# Editing a minibinder against 50S ribosomal protein L17

Target, 50S ribosomal protein L17: MRHRKNFYKLKRKRSHRKCLLSNLAYNLIKYKIIRTTLIKAKSLRQYLEPILTKSKINTINNIRLVLKYLKNKVIINYLFNKIGPIIKKRNGGYLRIIKTNNRIGDNSKMALIMFVDKIL

Starting binder: MSPDELIFELVDVRQAFLDAGKDKRKKAGYLARFRRLYAQLREFGEAGRELIDIAEKMLRVMEALQ

In silico complex, binder last:
Amino acid sequence: MRHRKNFYKLKRKRSHRKCLLSNLAYNLIKYKIIRTTLIKAKSLRQYLEPILTKSKINTINNIRLVLKYLKNKVIINYLFNKIGPIIKKRNGGYLRIIKTNNRIGDNSKMALIMFVDKIL
Amino acid sequence: MSPDELIFELVDVRQAFLDAGKDKRKKAGYLARFRRLYAQLREFGEAGRELIDIAEKMLRVMEALQ
């Protein structure tokens, strides 16, 4: 009946996770293909897909919304001027994740995350 | 090296290539290393097809940027 207790400690770490996702987003926008853990790749895709949708239309409102998430004006300018036009014809599905096996030891599952379109 | 290890190394070498900027000597060195690793990945044939296709796309863009 009532099974939820005391999971609010995880909320304190959400600002650190957002900073990590913002850094991963910066690297993905910069390099267009990055490697990370599968868990981080899935989280990054959820975080970045709505931002990419906004980047297709270069307006002050969209820039302000994206600034809340990326916080780096240089990468936001690149996103709206270079990436946005290339992905404009897509409606979602801008990023692809390729699961790979662990490389050494009992490490977490790894993945590649990349843009579907040729932006490389 | 396994296909997974090879593609991770290829991604790392590509990042170094891109970070070299205008340094033609460094870019040529990284591209040569990329090609050597790519040849090893290709030896896996159909078993590595998805990763081979990704690596080929990376290579074509790197060659255009050289």
């Amino acid at each position: 009946m009532r099974h939820r207790k005391n999971f609010y400690k995880l909320k304190r770490k959400r600002s650190h996770r957002k900073c990590l996702l913002s850094n991963l987003a910066y690297n993905l926008i910069k390099y267009k293909i990055i490697r990370t853990t599968l868990i981080k790749a899935k989280s990054l895709r959820q975080y970045l897909e709505p931002i990419l949708t906004k980047s297709k239309i270069n307006t002050i409102n969209n820039i302000r919304l994206v600034l809340k998430y990326l916080k780096n004006k240089v990468i936001i300018n690149y996103l709206f001027n270079k990436i946005g036009p290339i992905i404009k014809k897509r409606n979602g599905g801008y990023l692809r994740i390729i699961k790979t096996n662990n490389r050494i030891g009992d490490n977490s599952k790894m993945a590649l995350i990349m843009f579907v379109d040729k932006i490389l | 090296m396994s296909p997974d290890e090879l593609i991770f190394e290829l991604v790392d070498v590509r990042q170094a290539f891109l970070d070299a900027g205008k340094d033609k000597r460094k870019k040529a060195g990284y591209l040569a290393r990329f090609r050597r690793l790519y040849a090893q990945l290709r030896e896996f044939g159909e078993a590595g097809r998805e990763l081979i296709d990704i690596a080929e796309k990376m290579l074509r863009v790197m060659e255009a940027l050289q």

All structures and binding outcomes here were predicted by computer rather than measured.

## Mutant 1: E5->M, L18->S and L51->A

With E5->M, L18->S and L51->A introduced, the binder's predicted affinity fell. Binder E5 and L51 had only grazed target I104 and I98, respectively, and their replacements made no lasting contact. On helix 1, S18 still lay against target Y31, but binder R14 lost its hydrogen bond to that tyrosine's backbone. A small, polar serine may have covered the ring less well than leucine, though no single edit could be blamed. The starting design remained the parent sequence.

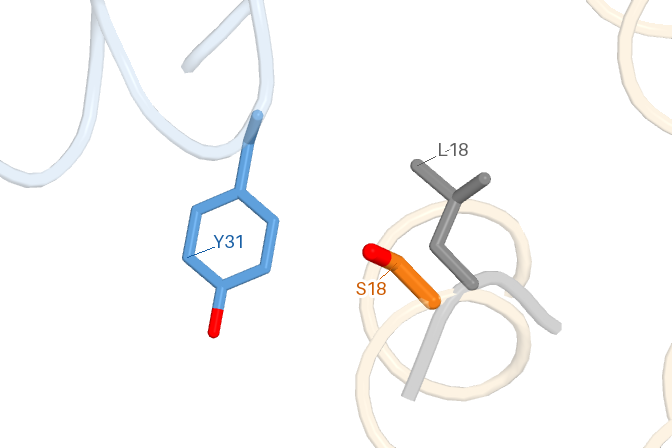
L18->S beside target Y31, with the old side chain in gray, the new one in orange and the target in blue. The close-ups each come from a single predicted structure, whose polar contacts are dashed; the text follows the consensus of the predictions, so the two can differ.

## Mutant 2: D12->E

With the parent sequence as the baseline, D12->E sharply lowered predicted affinity. Binder D12, on helix 1, had formed a salt bridge with target R35, whereas the mutant could not be placed reliably on the target. Glutamate kept the charge but added a methylene group, so its reach may have been unsuitable in this setting. The edit was dropped.

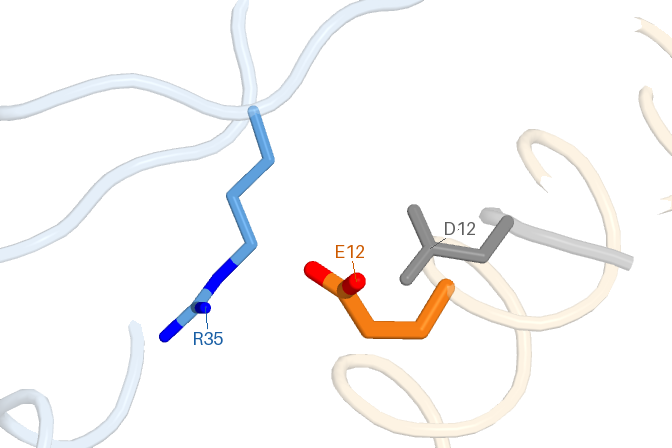
D12->E beside target R35.

## Mutant 3: D4->Q, E5->W and D19->V

The combination of D4->Q, E5->W and D19->V was worth a look, because it severely impaired modelled binding. Binder D4 had rested against target T100 and N101 and hydrogen-bonded to the N101 backbone, while E5 had brushed target I104. Farther along helix 1, D19 had packed against and hydrogen-bonded to target Y31. No dependable complex emerged, perhaps because polar anchors at both ends of the helix changed at once. None of the edits was kept.

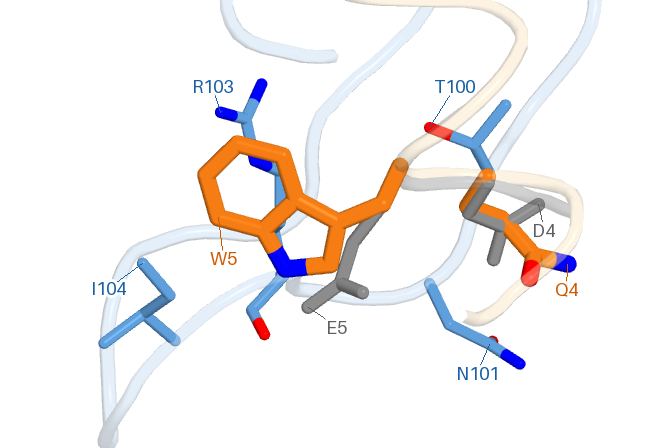
D4->Q and E5->W, overlaid on the parent's pose, near target T100, N101, R103 and I104.

## Mutant 4: K57->R

The K57->R mutant looked like an improvement in the predictions. On helix 3, binder K57 had made no persistent contact, but arginine lay against target K118 and hydrogen-bonded to its backbone. This brought like charges close together, a cost apparently outweighed by the reach and hydrogen bonding of the guanidinium group. R57 became part of the parent sequence.

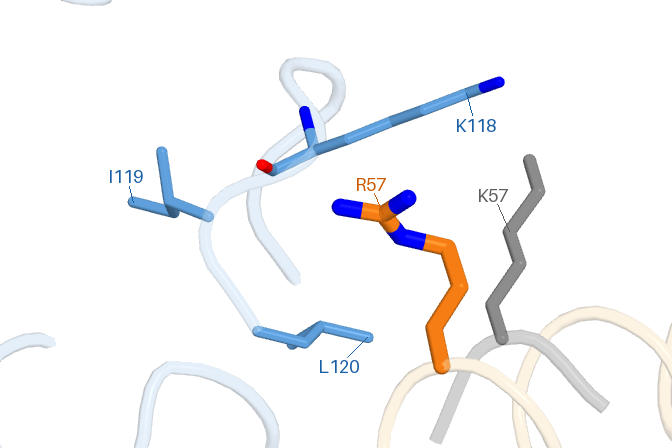
K57->R near target K118, I119 and L120.

## Mutant 5: V13->I, L51->Y and V61->T

With V13->I, L51->Y and V61->T introduced, predicted affinity rose. Binder position 13 stayed out of contact. On helix 3, Y51 skimmed target I98, K99 and T100, where leucine had skimmed only I98, and T61 sat against target L120 as the similarly shaped valine had. The unedited binder V11 gained a hydrophobic contact with target I33, suggesting a subtle resettling that could not be assigned to any one edit. All three were carried forward.

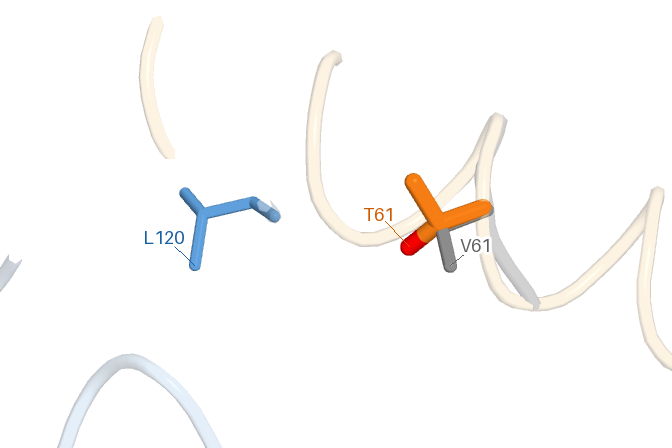
V61->T beside target L120.

## Mutant 6: R57->K

Against the updated parent sequence, R57->K greatly lowered predicted affinity. Binder R57 had been lying along target K118 and L120, and restoring lysine left the binder's placement uncertain. Since both side chains were positive, the advantage probably came from arginine's longer reach and broad, flat tip. R57 stayed.

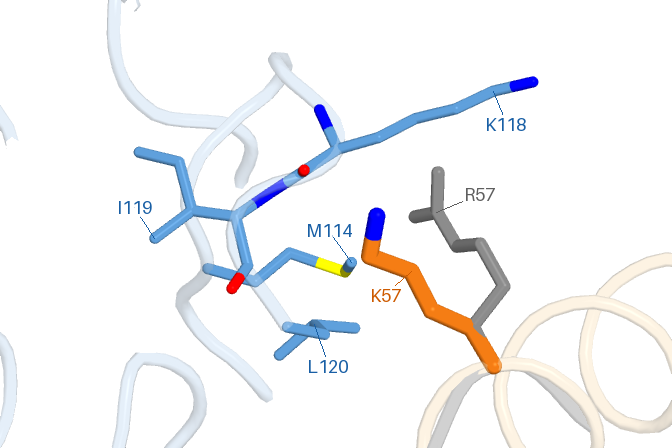
R57->K, overlaid on the parent's pose, near target M114, K118, I119 and L120.

## Mutant 7: F8->E

F8->E deserved attention, because it hardly moved predicted binding. Binder F8, on helix 1, had nestled among target R35, T100, M110, A111 and L112. Glutamate kept only R35 and T100, adding a hydrogen bond to the latter. Meanwhile, binder V11 reached target L112, and D12 stopped packing against target R35. The new contacts may have offset the loss of the ring at this partly polar site. The parent sequence kept F8.

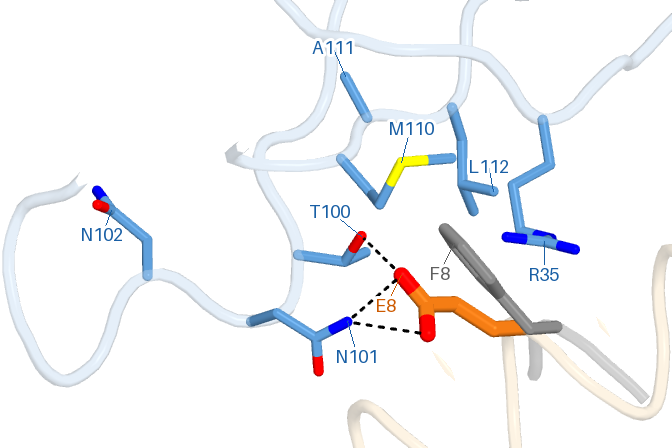
F8->E among target R35, T100, N101, N102, M110, A111 and L112.

## Mutant 8: D12->M

Honestly, the D12->M mutant looked like a long step backward in predicted binding. Uncharged methionine could not reproduce the salt bridge from binder D12 to target R35, and no convincing bound arrangement was found. Losing the arginine's charged partner was a plausible cause, although mutant 2 had shown that charge alone was not always enough. D12 was retained.

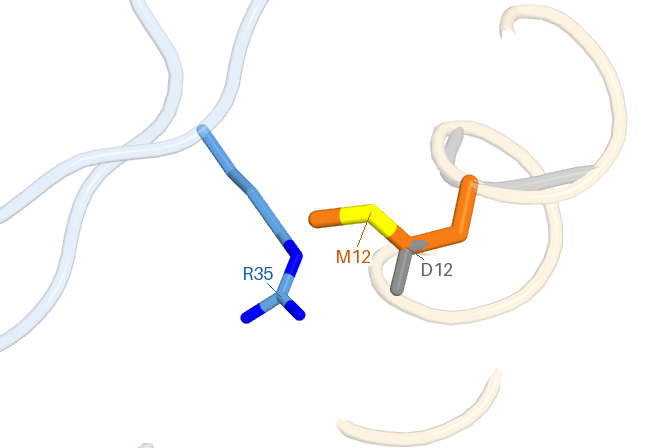
D12->M, overlaid on the parent's pose, beside target R35.

## Mutant 9: R14->F

With R14->F introduced, computed affinity fell steeply. Binder R14, on helix 1, had hydrogen-bonded to the backbone of target Y31. Phenylalanine's side chain could not, and it settled against target I33 instead. The binder shifted, and its D4, I7 and V11 lost their packing against target T100, L112 and I33, respectively. The new hydrophobic contact seemed a poor trade for that disruption, and the edit was discarded.

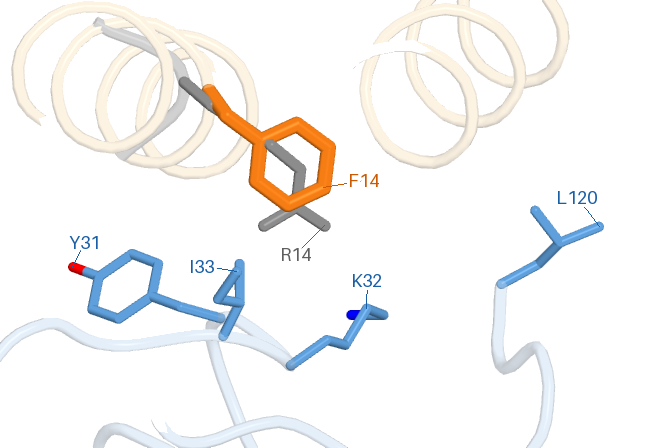
R14->F near target Y31, K32, I33 and L120.

## Mutant 10: F8->E, D12->E and Q40->R

Relative to the parent sequence, F8->E, D12->E and Q40->R kept predicted affinity near baseline. Binder E8 again hydrogen-bonded to target T100, V11 again reached target L112, and E12 preserved the salt bridge with target R35. Position 40, on helix 2, stayed out of contact. D12->E had been very costly in mutant 2, so its effect seemed to depend on the surrounding sequence, though the contacts did not reveal why. The edits were not adopted.

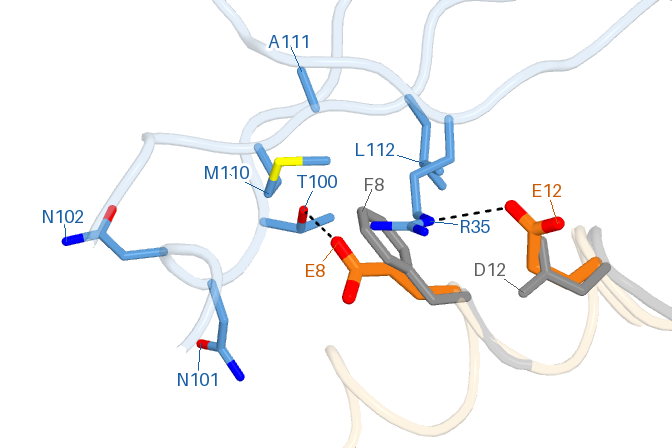
F8->E and D12->E among target R35, T100, N101, N102, M110, A111 and L112.

## Mutant 11: Y51->L, R57->K and T61->V

The set of Y51->L, R57->K and T61->V was instructive, because it badly impaired predicted binding. Binder L51 only grazed target I98, K57 touched target K118 but not L120, and V61 stayed against L120. Binder I54 gained packing with target I98, while V11 lost target I33. These reversions left V13->I as the sole difference from the start, so that edit alone could not sustain the earlier gains. The parent sequence stood.

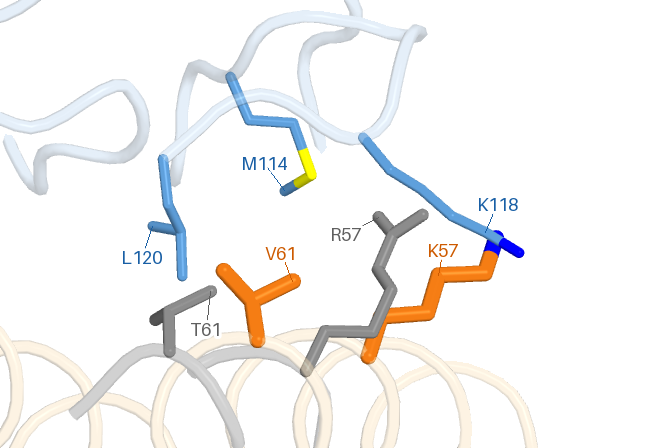
R57->K and T61->V near target M114, K118 and L120.

## Mutant 12: F8->Y

The F8->Y mutant looked like a major setback for modelled binding. Tyrosine added just a hydroxyl to the binder ring that had lain among target R35, T100 and M110 to L112, yet no trustworthy complex resulted. Glutamate had been tolerated here, so polarity alone was an unlikely cause. More plausibly, the rigid ring had no room for an extension at its tip. F8 remained.

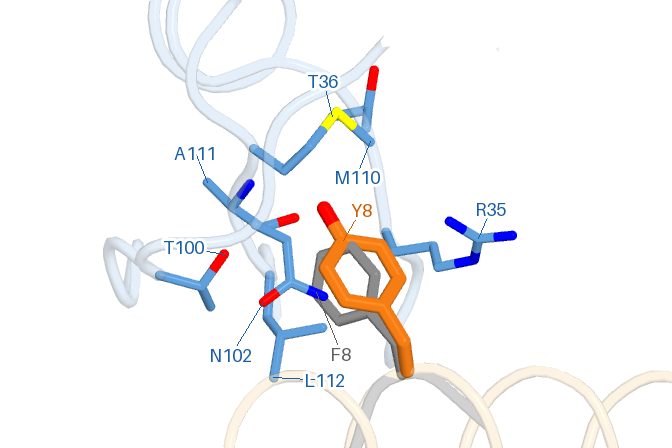
F8->Y, overlaid on the parent's pose, among target R35, T36, T100, N102, M110, A111 and L112.

## Mutant 13: E5->Y, Q15->L and L18->F

With E5->Y, Q15->L and L18->F introduced, predicted affinity dropped sharply. Binder E5 had no stable contact in the parent sequence, whereas Q15 and L18 both leaned on target Y31. The mutant had no reliable position on the target. Crowding or lost polarity around Y31 might have been responsible, but the edits were not separated, and all were set aside.

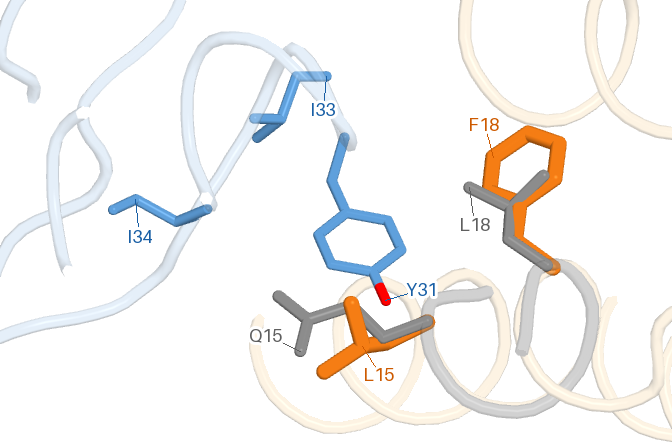
Q15->L and L18->F near target Y31, I33 and I34.

## Mutant 14: F8->L, R14->Y and T61->V

With the parent sequence as the baseline, F8->L, R14->Y and T61->V left predicted affinity about level. The smaller binder L8 retained only target R35, Y14 exchanged the backbone hydrogen bond to target Y31 for packing against I33 and L120, and V61 still met target L120. Binder Q15 gained a hydrogen bond to the target I33 backbone, while I54 and M58 picked up target I98 and I33, respectively. These gains may have balanced the losses. The parent sequence was unchanged.

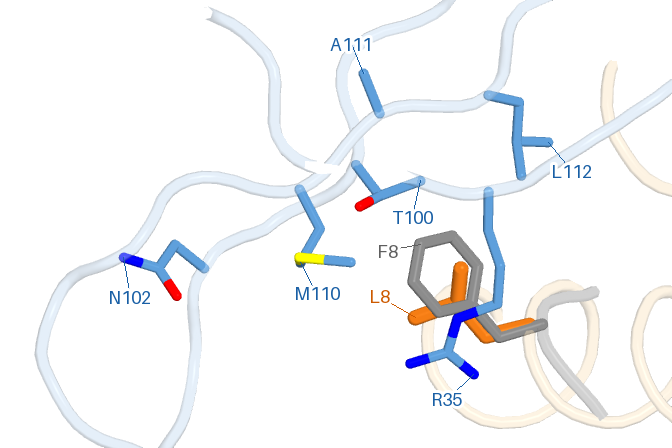
F8->L among target R35, T100, N102, M110, A111 and L112.

## Mutant 15: P3->A, Y38->L and Q40->R

The trio of P3->A, Y38->L and Q40->R merited a look, because it left computed binding much the same. Binder position 3 on helix 1 and positions 38 and 40 on helix 2 made no sustained contact before or after, which probably explained their tolerance. Binder D4 gained packing against target N102 without evident benefit, and the edits were not kept.

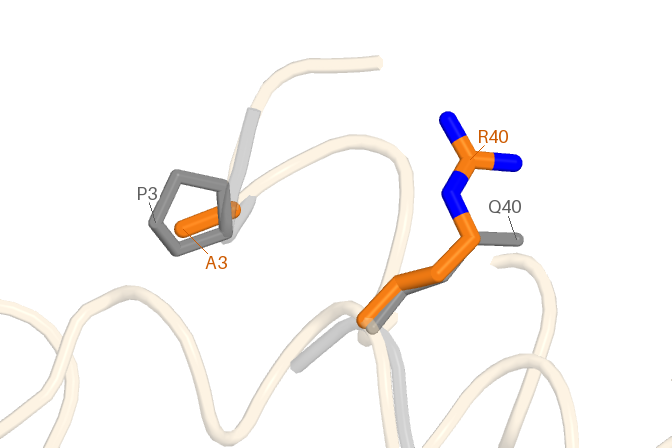
P3->A and Q40->R, with no target residue near enough to be drawn.

## Mutant 16: R14->L

Frankly, the R14->L mutant looked like a large step backward in the predictions. Leucine's short, nonpolar side chain could not supply binder R14's hydrogen bond to the target Y31 backbone, and the binder found no well-defined placement. It may have lacked the compensating contacts seen in mutant 14. R14 was kept.

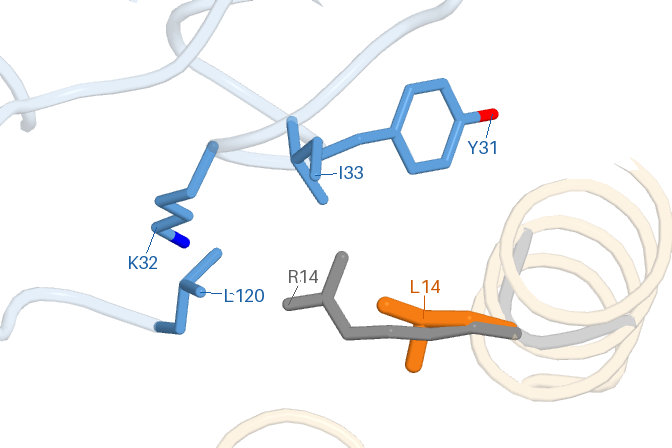
R14->L, overlaid on the parent's pose, near target Y31, K32, I33 and L120.

## The final design: V13->I, L51->Y, K57->R and V61->T

The best design overall was mutant 5: MSPDELIFELVDIRQAFLDAGKDKRKKAGYLARFRRLYAQLREFGEAGREYIDIAERMLRTMEALQ

It was predicted to bind far better than the starting design, and its interface was modelled with confidence.

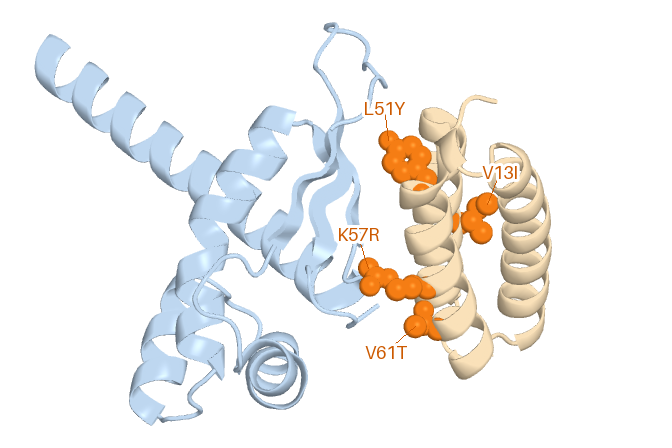
The whole final complex, with the target in pale blue, the binder in pale orange and side chains that differ from the start as orange spheres.

## What the predictions favored

Binder helix 1 carried most of the interface. The predictions favored D12 opposite target R35, R14 donating a hydrogen bond to the target Y31 backbone, and hydrophobic I7 and V11 against target L112, I33 and I34. Binder D4 hydrogen-bonded to target N101, while Q15, L18 and D19 surrounded target Y31, with D19 also pairing with target K30. Those four binder positions were edited only in combinations, all unfavorable. Position 8 accepted phenylalanine, glutamate or, alongside other edits, leucine.

On helix 3, the clearest preference was for arginine at 57, against target K118 and L120. Binder E50 paired with target R96, I54 covered target M114, and either threonine or valine at 61 met target L120.

The predictions argued against lysine at binder position 57, tyrosine at 8, methionine at 12, and phenylalanine or leucine at 14. Glutamate at 12 and tyrosine at 14 were tolerated in the company of other edits, but aspartate and arginine remained the safer predicted choices.